# A nanobody against the strand and helices of a bacterial response regulator

A tyrosine sits at the center of this site on the target, a bacterial response regulator. It belongs to a strand whose backbone is available for hydrogen bonding, flanked by helices bearing both hydrophobic and charged side chains.

Target sequence: MAVDDSLITLKKIELLFQELNCEVTYQARTGREAVSAYATVRPDIVSMDISMPDMDGIEATKRIIKIDPKALIIMVTSHGQEQMVMDAIAAGAKGYVLKPVKQEKLQQVVNGIVKKYLSA

Starting nanobody sequence: QVQLVESGGGVVQAGGSLRLSCAASGSTLVIFFMAWYRQAPGNVRRLVAAIFMESGRTNYEDSVRGRFTISRDNAENTVSLQMNSLKPEDTAIYYCNVFEGPPGDYTGVDSWGQGTQVTVSS

In silico complex, binder last:
Amino acid sequence: MAVDDSLITLKKIELLFQELNCEVTYQARTGREAVSAYATVRPDIVSMDISMPDMDGIEATKRIIKIDPKALIIMVTSHGQEQMVMDAIAAGAKGYVLKPVKQEKLQQVVNGIVKKYLSA
Amino acid sequence: QVQLVESGGGVVQAGGSLRLSCAASGSTLVIFFMAWYRQAPGNVRRLVAAIFMESGRTNYEDSVRGRFTISRDNAENTVSLQMNSLKPEDTAIYYCNVFEGPPGDYTGVDSWGQGTQVTVSS
Repeated sequence: MAVDDSLITLKKIELLFQELNCEVTYQARTGREAVSAYATVRPDIVSMDISMPDMDGIEATKRIIKIDPKALIIMVTSHGQEQMVMDAIAAGAKGYVLKPVKQEKLQQVVNGIVKKYLSA
Repeated sequence: QVQLVESGGGVVQAGGSLRLSCAASGSTLVIFFMAWYRQAPGNVRRLVAAIFMESGRTNYEDSVRGRFTISRDNAENTVSLQMNSLKPEDTAIYYCNVFEGPPGDYTGVDSWGQGTQVTVSS
């Protein structure tokens, strides 16, 4: 699942995940939409933007973690502040990627999460 | 890969003190911050305290502010949590957490220790 209020950003994220052999099975444009869809979509990984209208990505992360404590959420955001990173990890995010999203950055974070949480 | 070893948990009476320690080893990345989380039975894991390794900036959950102190030892890659004036509601499994990544920005992933039990009896 990819979550961002920008259709252009959602397309970029989709293409980057495809290069990592990951399929984006659902695209949400708000944090509320992401929370509502999570249990039905059952994504292996969520890509979550922080700055969105209505419900921000940190609040959406907290709500998804209440639904599924094992949810694997990567923050993908323009916010690089120490407090924002800590708030995201405290909310239950497993990774953090600062925009602009480069292939190498996303690959490193996705590979780290797969190795730790999805390895059989 | 980073390896985290927690120690210092145990059983203590209300009003007592404990000191938790977490040693990080085997990291090939920059450790941006280390933290303590706790999970009581039937609850989600919640942040207790965190410290940024370069700046020394700290963050505390409101319920522990003034009672708990997080500190770092960069020479030993260790973080400690001094827990004073313990209450029965502090009973939980305490987990060490690190956030690490390549230098440059806060792009990275977390890692978790196995947890250490803290039990505060009334």

All structures and binding outcomes here come from computation, and none has been measured. Numbering is sequential along each chain rather than by an antibody scheme, and residues belong to the nanobody unless assigned to the target.

Initially, CDR3 runs along the strand containing that tyrosine, target Y96. CDR1, CDR2 and part of the framework cover the helix carrying target E82, M86 and I89. Each candidate is compared with the running best, which begins as this design.

## The aromatic contacts and CDR2

F99L/Y106V is predicted to diminish binding. F99 originally lies against target V85, I89 and Y96, whereas leucine only grazes the first two. Valine at 106 touches target V85 and Y96 but gives up the tyrosine's hydrogen bond to target E82. Two rings disappear together, so the cost cannot be assigned to either.

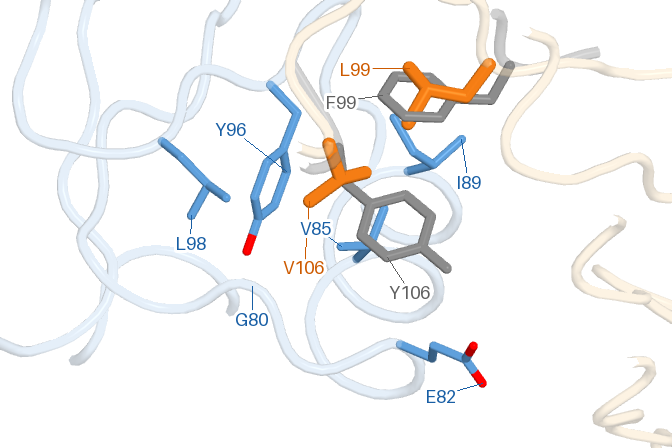
F99L/Y106V near target E82, V85, I89 and Y96, with old side chains in gray, new ones in orange and target residues in blue. Here and below, any dashes link polar atoms that lie close in one sampled model; the text follows the consensus of the predictions, so the two can differ.

N59S/E100F is strongly disfavored by the calculation. In the running best, N59 of CDR2 hydrogen-bonds to target Q83, and E100 of CDR3 just reaches target K116. The candidate cannot be placed reliably on the target, leaving it unclear whether the shorter polar group or the new ring is responsible.

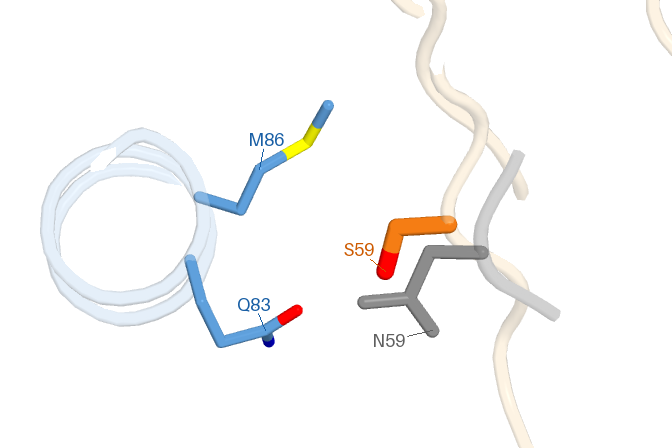
N59S beside target Q83 and M86.

## Side chains along CDR3

V109I is predicted to be neutral. The nanobody's valine rests against the target's own V109, and isoleucine extends that contact to target G112 and I113. The wider footprint brings no clear advantage, so valine stays.

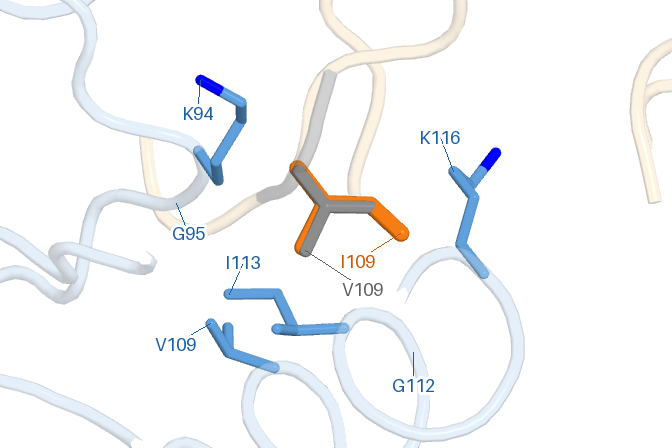
V109I facing target V109, G112 and I113.

Y106F ranks about level with the running best and is not adopted. Without the hydroxyl, the hydrogen bond to target E82 disappears, and the R57 salt bridge to that glutamate goes too. The ring still covers target E82 and V85 and adds target G80 and Q81, which suggests that the hydroxyl is dispensable while ring packing remains.

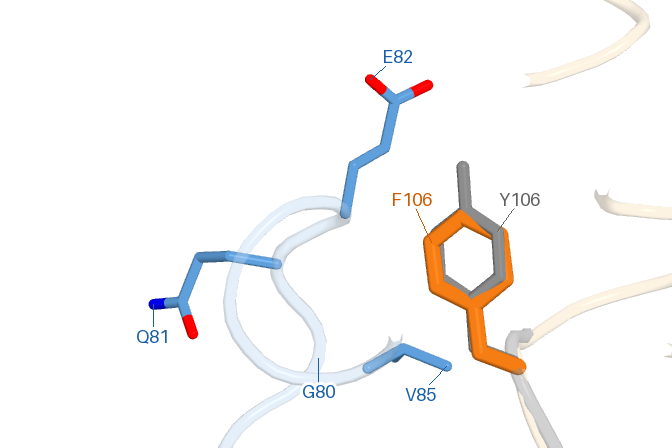
Y106F among target G80, Q81, E82 and V85.

T107S/D110A is predicted to be harmless, though it offers no gain and is set aside. Serine preserves the hydrogen bond to the backbone of target L98 but loses threonine's packing against target V97 and K105. Alanine keeps the main-chain bond to target K94. Other contacts shift in both directions, so compensation is possible, but the acid at 110 appears unnecessary.

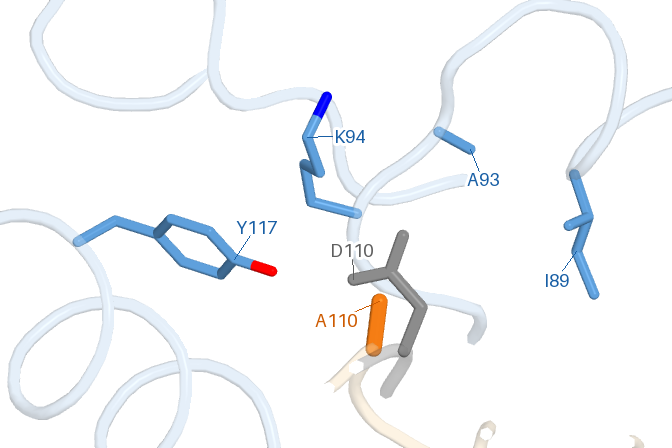
D110A near target I89, A93, K94 and Y117.

## CDR1 over the helix

F33D is predicted to be severely deleterious. The phenylalanine sits on target M86 and I89, and with aspartate no dependable binding arrangement emerges. A likely reason is that a carboxylate is costly to strip of water and finds no polar partner in those two side chains.

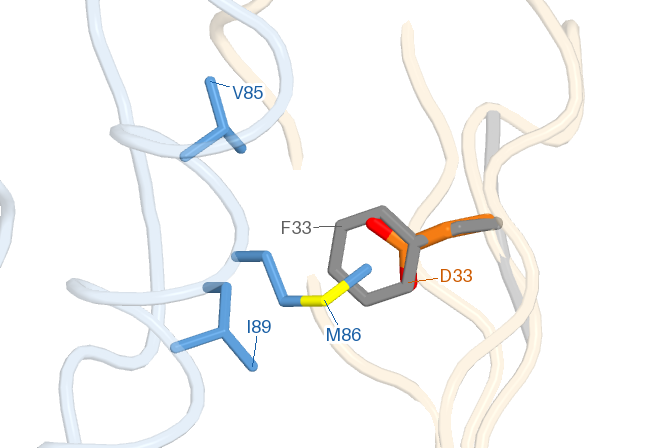
F33D, overlaid on the earlier design's pose, with target V85, M86 and I89.

## The strand pairing and its neighbors

G108K/D110E ranks far lower. G108 and D110 normally make backbone hydrogen bonds with target Y96 and K94, respectively, and this candidate has no trustworthy pose. Lysine may not fit where glycine approaches the strand so closely, although the longer acid could also contribute.

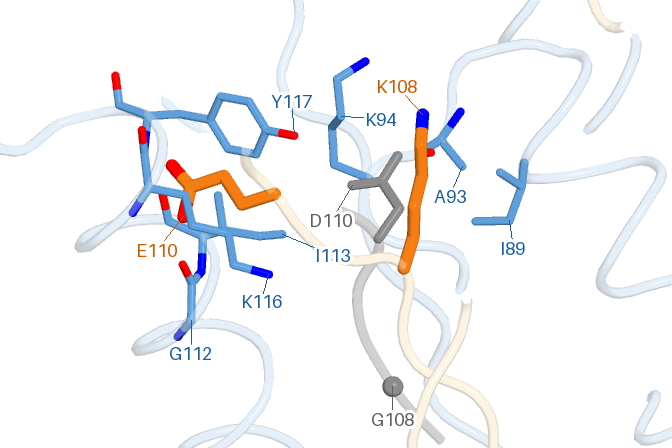
G108K/D110E, overlaid on the earlier design's pose, near target K94, I113, K116 and Y117.

D110I is predicted to boost binding and becomes part of the running best. Isoleucine retains the backbone bond and packing with target K94 and adds contacts with target I89 and G95. The hydrogen bonds from positions 110 and 111 to target K116 are lost. Since alanine gave no gain in its paired candidate, the benefit probably comes from reaching hydrophobic surface more than from removing charge.

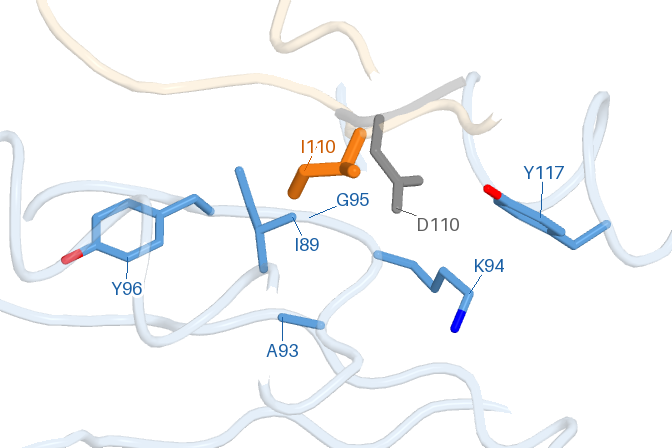
D110I with target I89, K94, G95 and Y117.

G108V/I110Y is predicted to diminish binding sharply. Both positions support the backbone pairing in the running best, and the new complex is too uncertain to read contacts from. Both candidates that replace G108 thus fare badly, consistent with a need for glycine, but each also changes 110, where tyrosine might simply be too large.

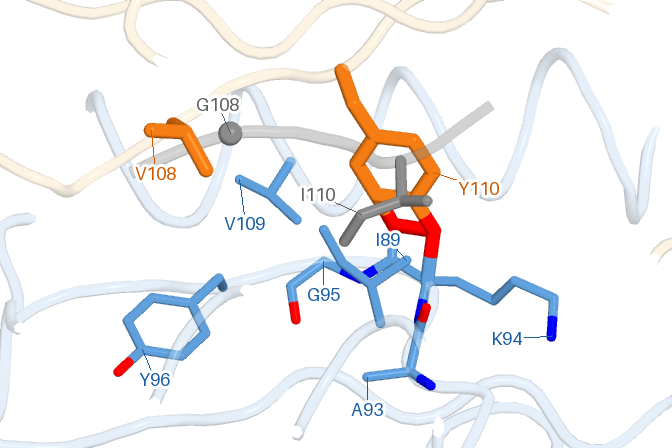
G108V/I110Y beside target I89, K94, G95 and Y96.

T107Y is disfavored by the calculation. Tyrosine keeps contact with target K105 and hydrogen-bonds to target Q108, but surrenders the packing against target V97 and the bond to the backbone of target L98. Nearby P102 and D105 also lose contacts. Serine kept that bond in a neutral candidate, so a small hydroxyl-bearing residue seems the better fit.

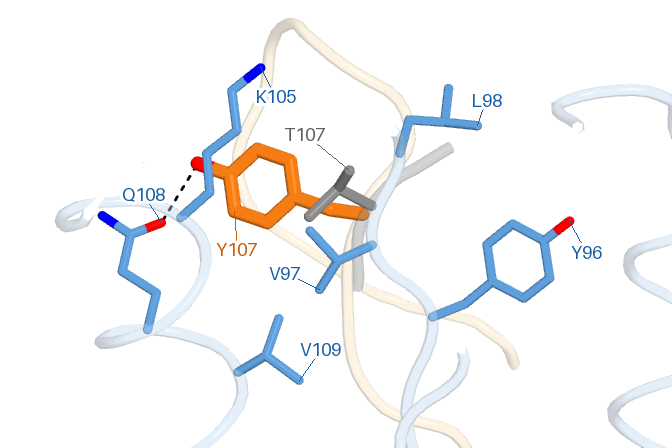
T107Y near target V97, L98, K105 and Q108.

S111L is predicted to be neutral and is not carried forward. Serine now only brushes target K116 and Y117, while leucine packs against both. These contacts lie toward the rim, where extra coverage may be worth little.

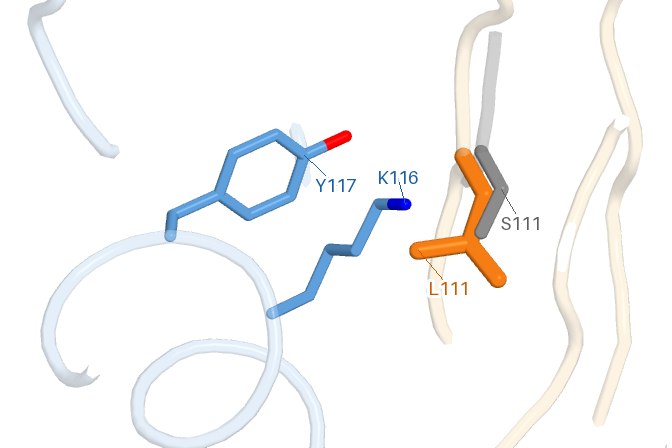
S111L alongside target K116 and Y117.

V109L ranks higher and joins D110I in the running best. By this point valine already touches target V109, G112 and I113, and leucine meets the same residues, so its partners do not explain the gain. Next door, I110 picks up target A93 and loses a backbone bond to target Y117. Leucine's more distant branch point may fit the helix better, although the neutral isoleucine was tried before D110I was present.

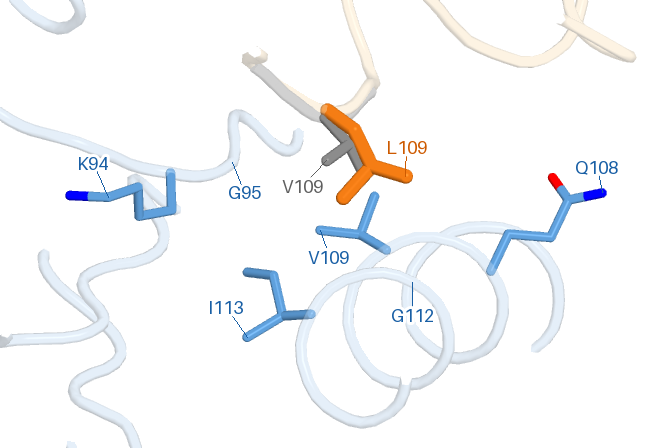
V109L facing target V109, G112 and I113.

## The surface beside target Y96

F99S is predicted to be very harmful. In the running best, the phenylalanine spans target V85 and Y96. Serine touches and hydrogen-bonds to target Y96, but both it and F33 lose contact with target V85. The new polar bond apparently cannot replace a ring lying between helix and strand.

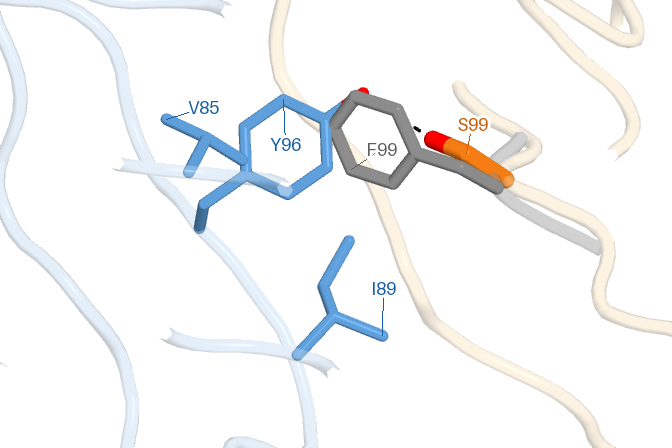
F99S with target V85, I89 and Y96.

F99I ranks lower than the running best. Isoleucine contacts target I89 instead of target V85 and Y96, and Y106 loses its hydrogen bond to target E82. The penalty is smaller than with serine, suggesting that hydrophobic bulk helps but that the ring's reach and flat shape also matter. The earlier leucine candidate fits this reading.

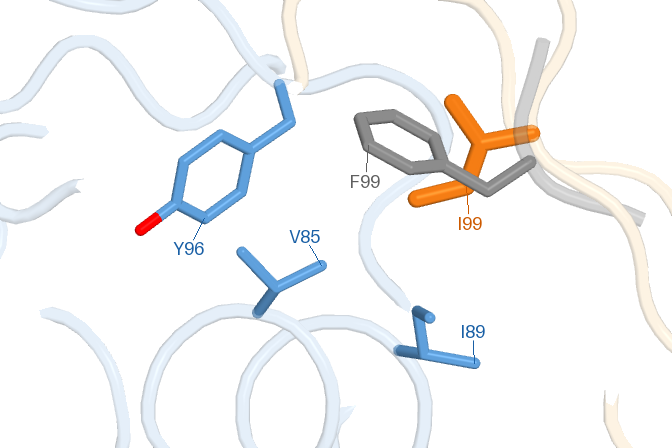
F99I with target V85, I89 and Y96.

## Outer loop positions and the strand edge

V30P/P103S is predicted to be beneficial, and both substitutions enter the running best. P103 in CDR3 scarcely reaches target K105, whereas serine hydrogen-bonds to it. Position 30 in CDR1 makes no lasting target contact as either residue, though proline could influence the loop's shape. Elsewhere, N59 gains a bond to target E82, and L47 meets target M86 as A50 and F52 leave it. Neither substitution can be credited alone.

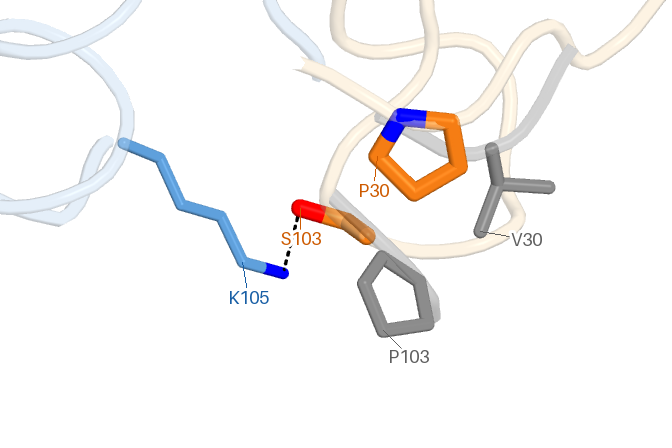
V30P/P103S, with target K105.

D105Y/I110L is predicted to diminish binding and is dropped. Position 105 only skims target L98 before and after, and leucine at 110 keeps all of isoleucine's partners, so the direct contacts offer no explanation. Loss of the S103 bond to target K105, the P102 contact with target Q108 and the N59 bond to target E82 suggests a wider shift, which either substitution could cause.

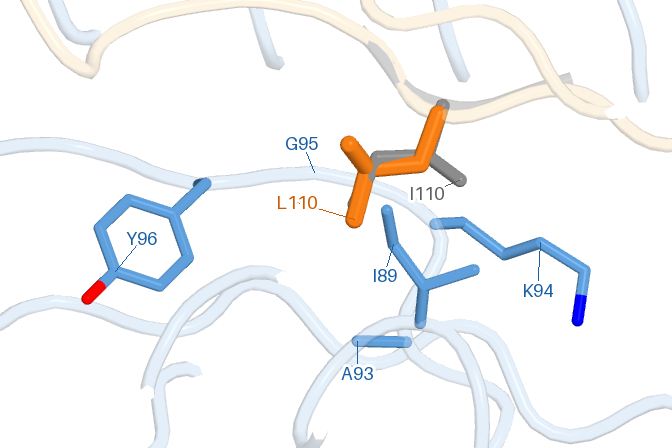
I110L near target I89, A93, K94 and G95.

## The whole interface

The best design overall carries V30P/P103S/V109L/D110I. It ranks far higher than the starting nanobody, and its interface is predicted with confidence.

Final sequence: QVQLVESGGGVVQAGGSLRLSCAASGSTLPIFFMAWYRQAPGNVRRLVAAIFMESGRTNYEDSVRGRFTISRDNAENTVSLQMNSLKPEDTAIYYCNVFEGPSGDYTGLISWGQGTQVTVSS

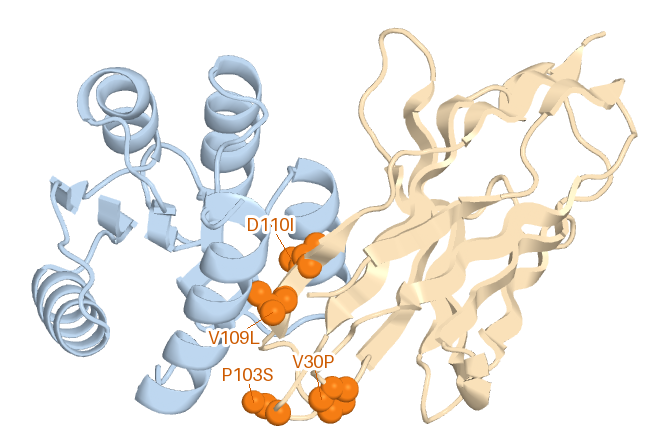
The final complex, with the target in pale blue, the nanobody in pale orange and side chains that differ from the start as orange spheres.

The predictions favor a CDR3 that lies closely along the target strand, with positions 107, 108 and 110 bonding to the backbone of target L98, Y96 and K94. That means a small hydroxyl-bearing residue at 107 and probably glycine at 108. Aliphatic side chains complete the segment, with leucine at 109 against target V109, G112 and I113, and isoleucine at 110 reaching target I89.

They also favor phenylalanine at 33 over target M86 and I89, and at 99 against target Y96. Either tyrosine or phenylalanine serves at 106, beside target E82 and V85. Serine at 103 and proline at 30 are supported only as a pair.

The changes to avoid, on these predictions, are an acid at 33, loss of the ring at 99, and bulk at 107 or, less certainly, 108. Added contacts alone do not ensure stronger predicted binding, especially when they come at the expense of central packing or a bond to the target's backbone.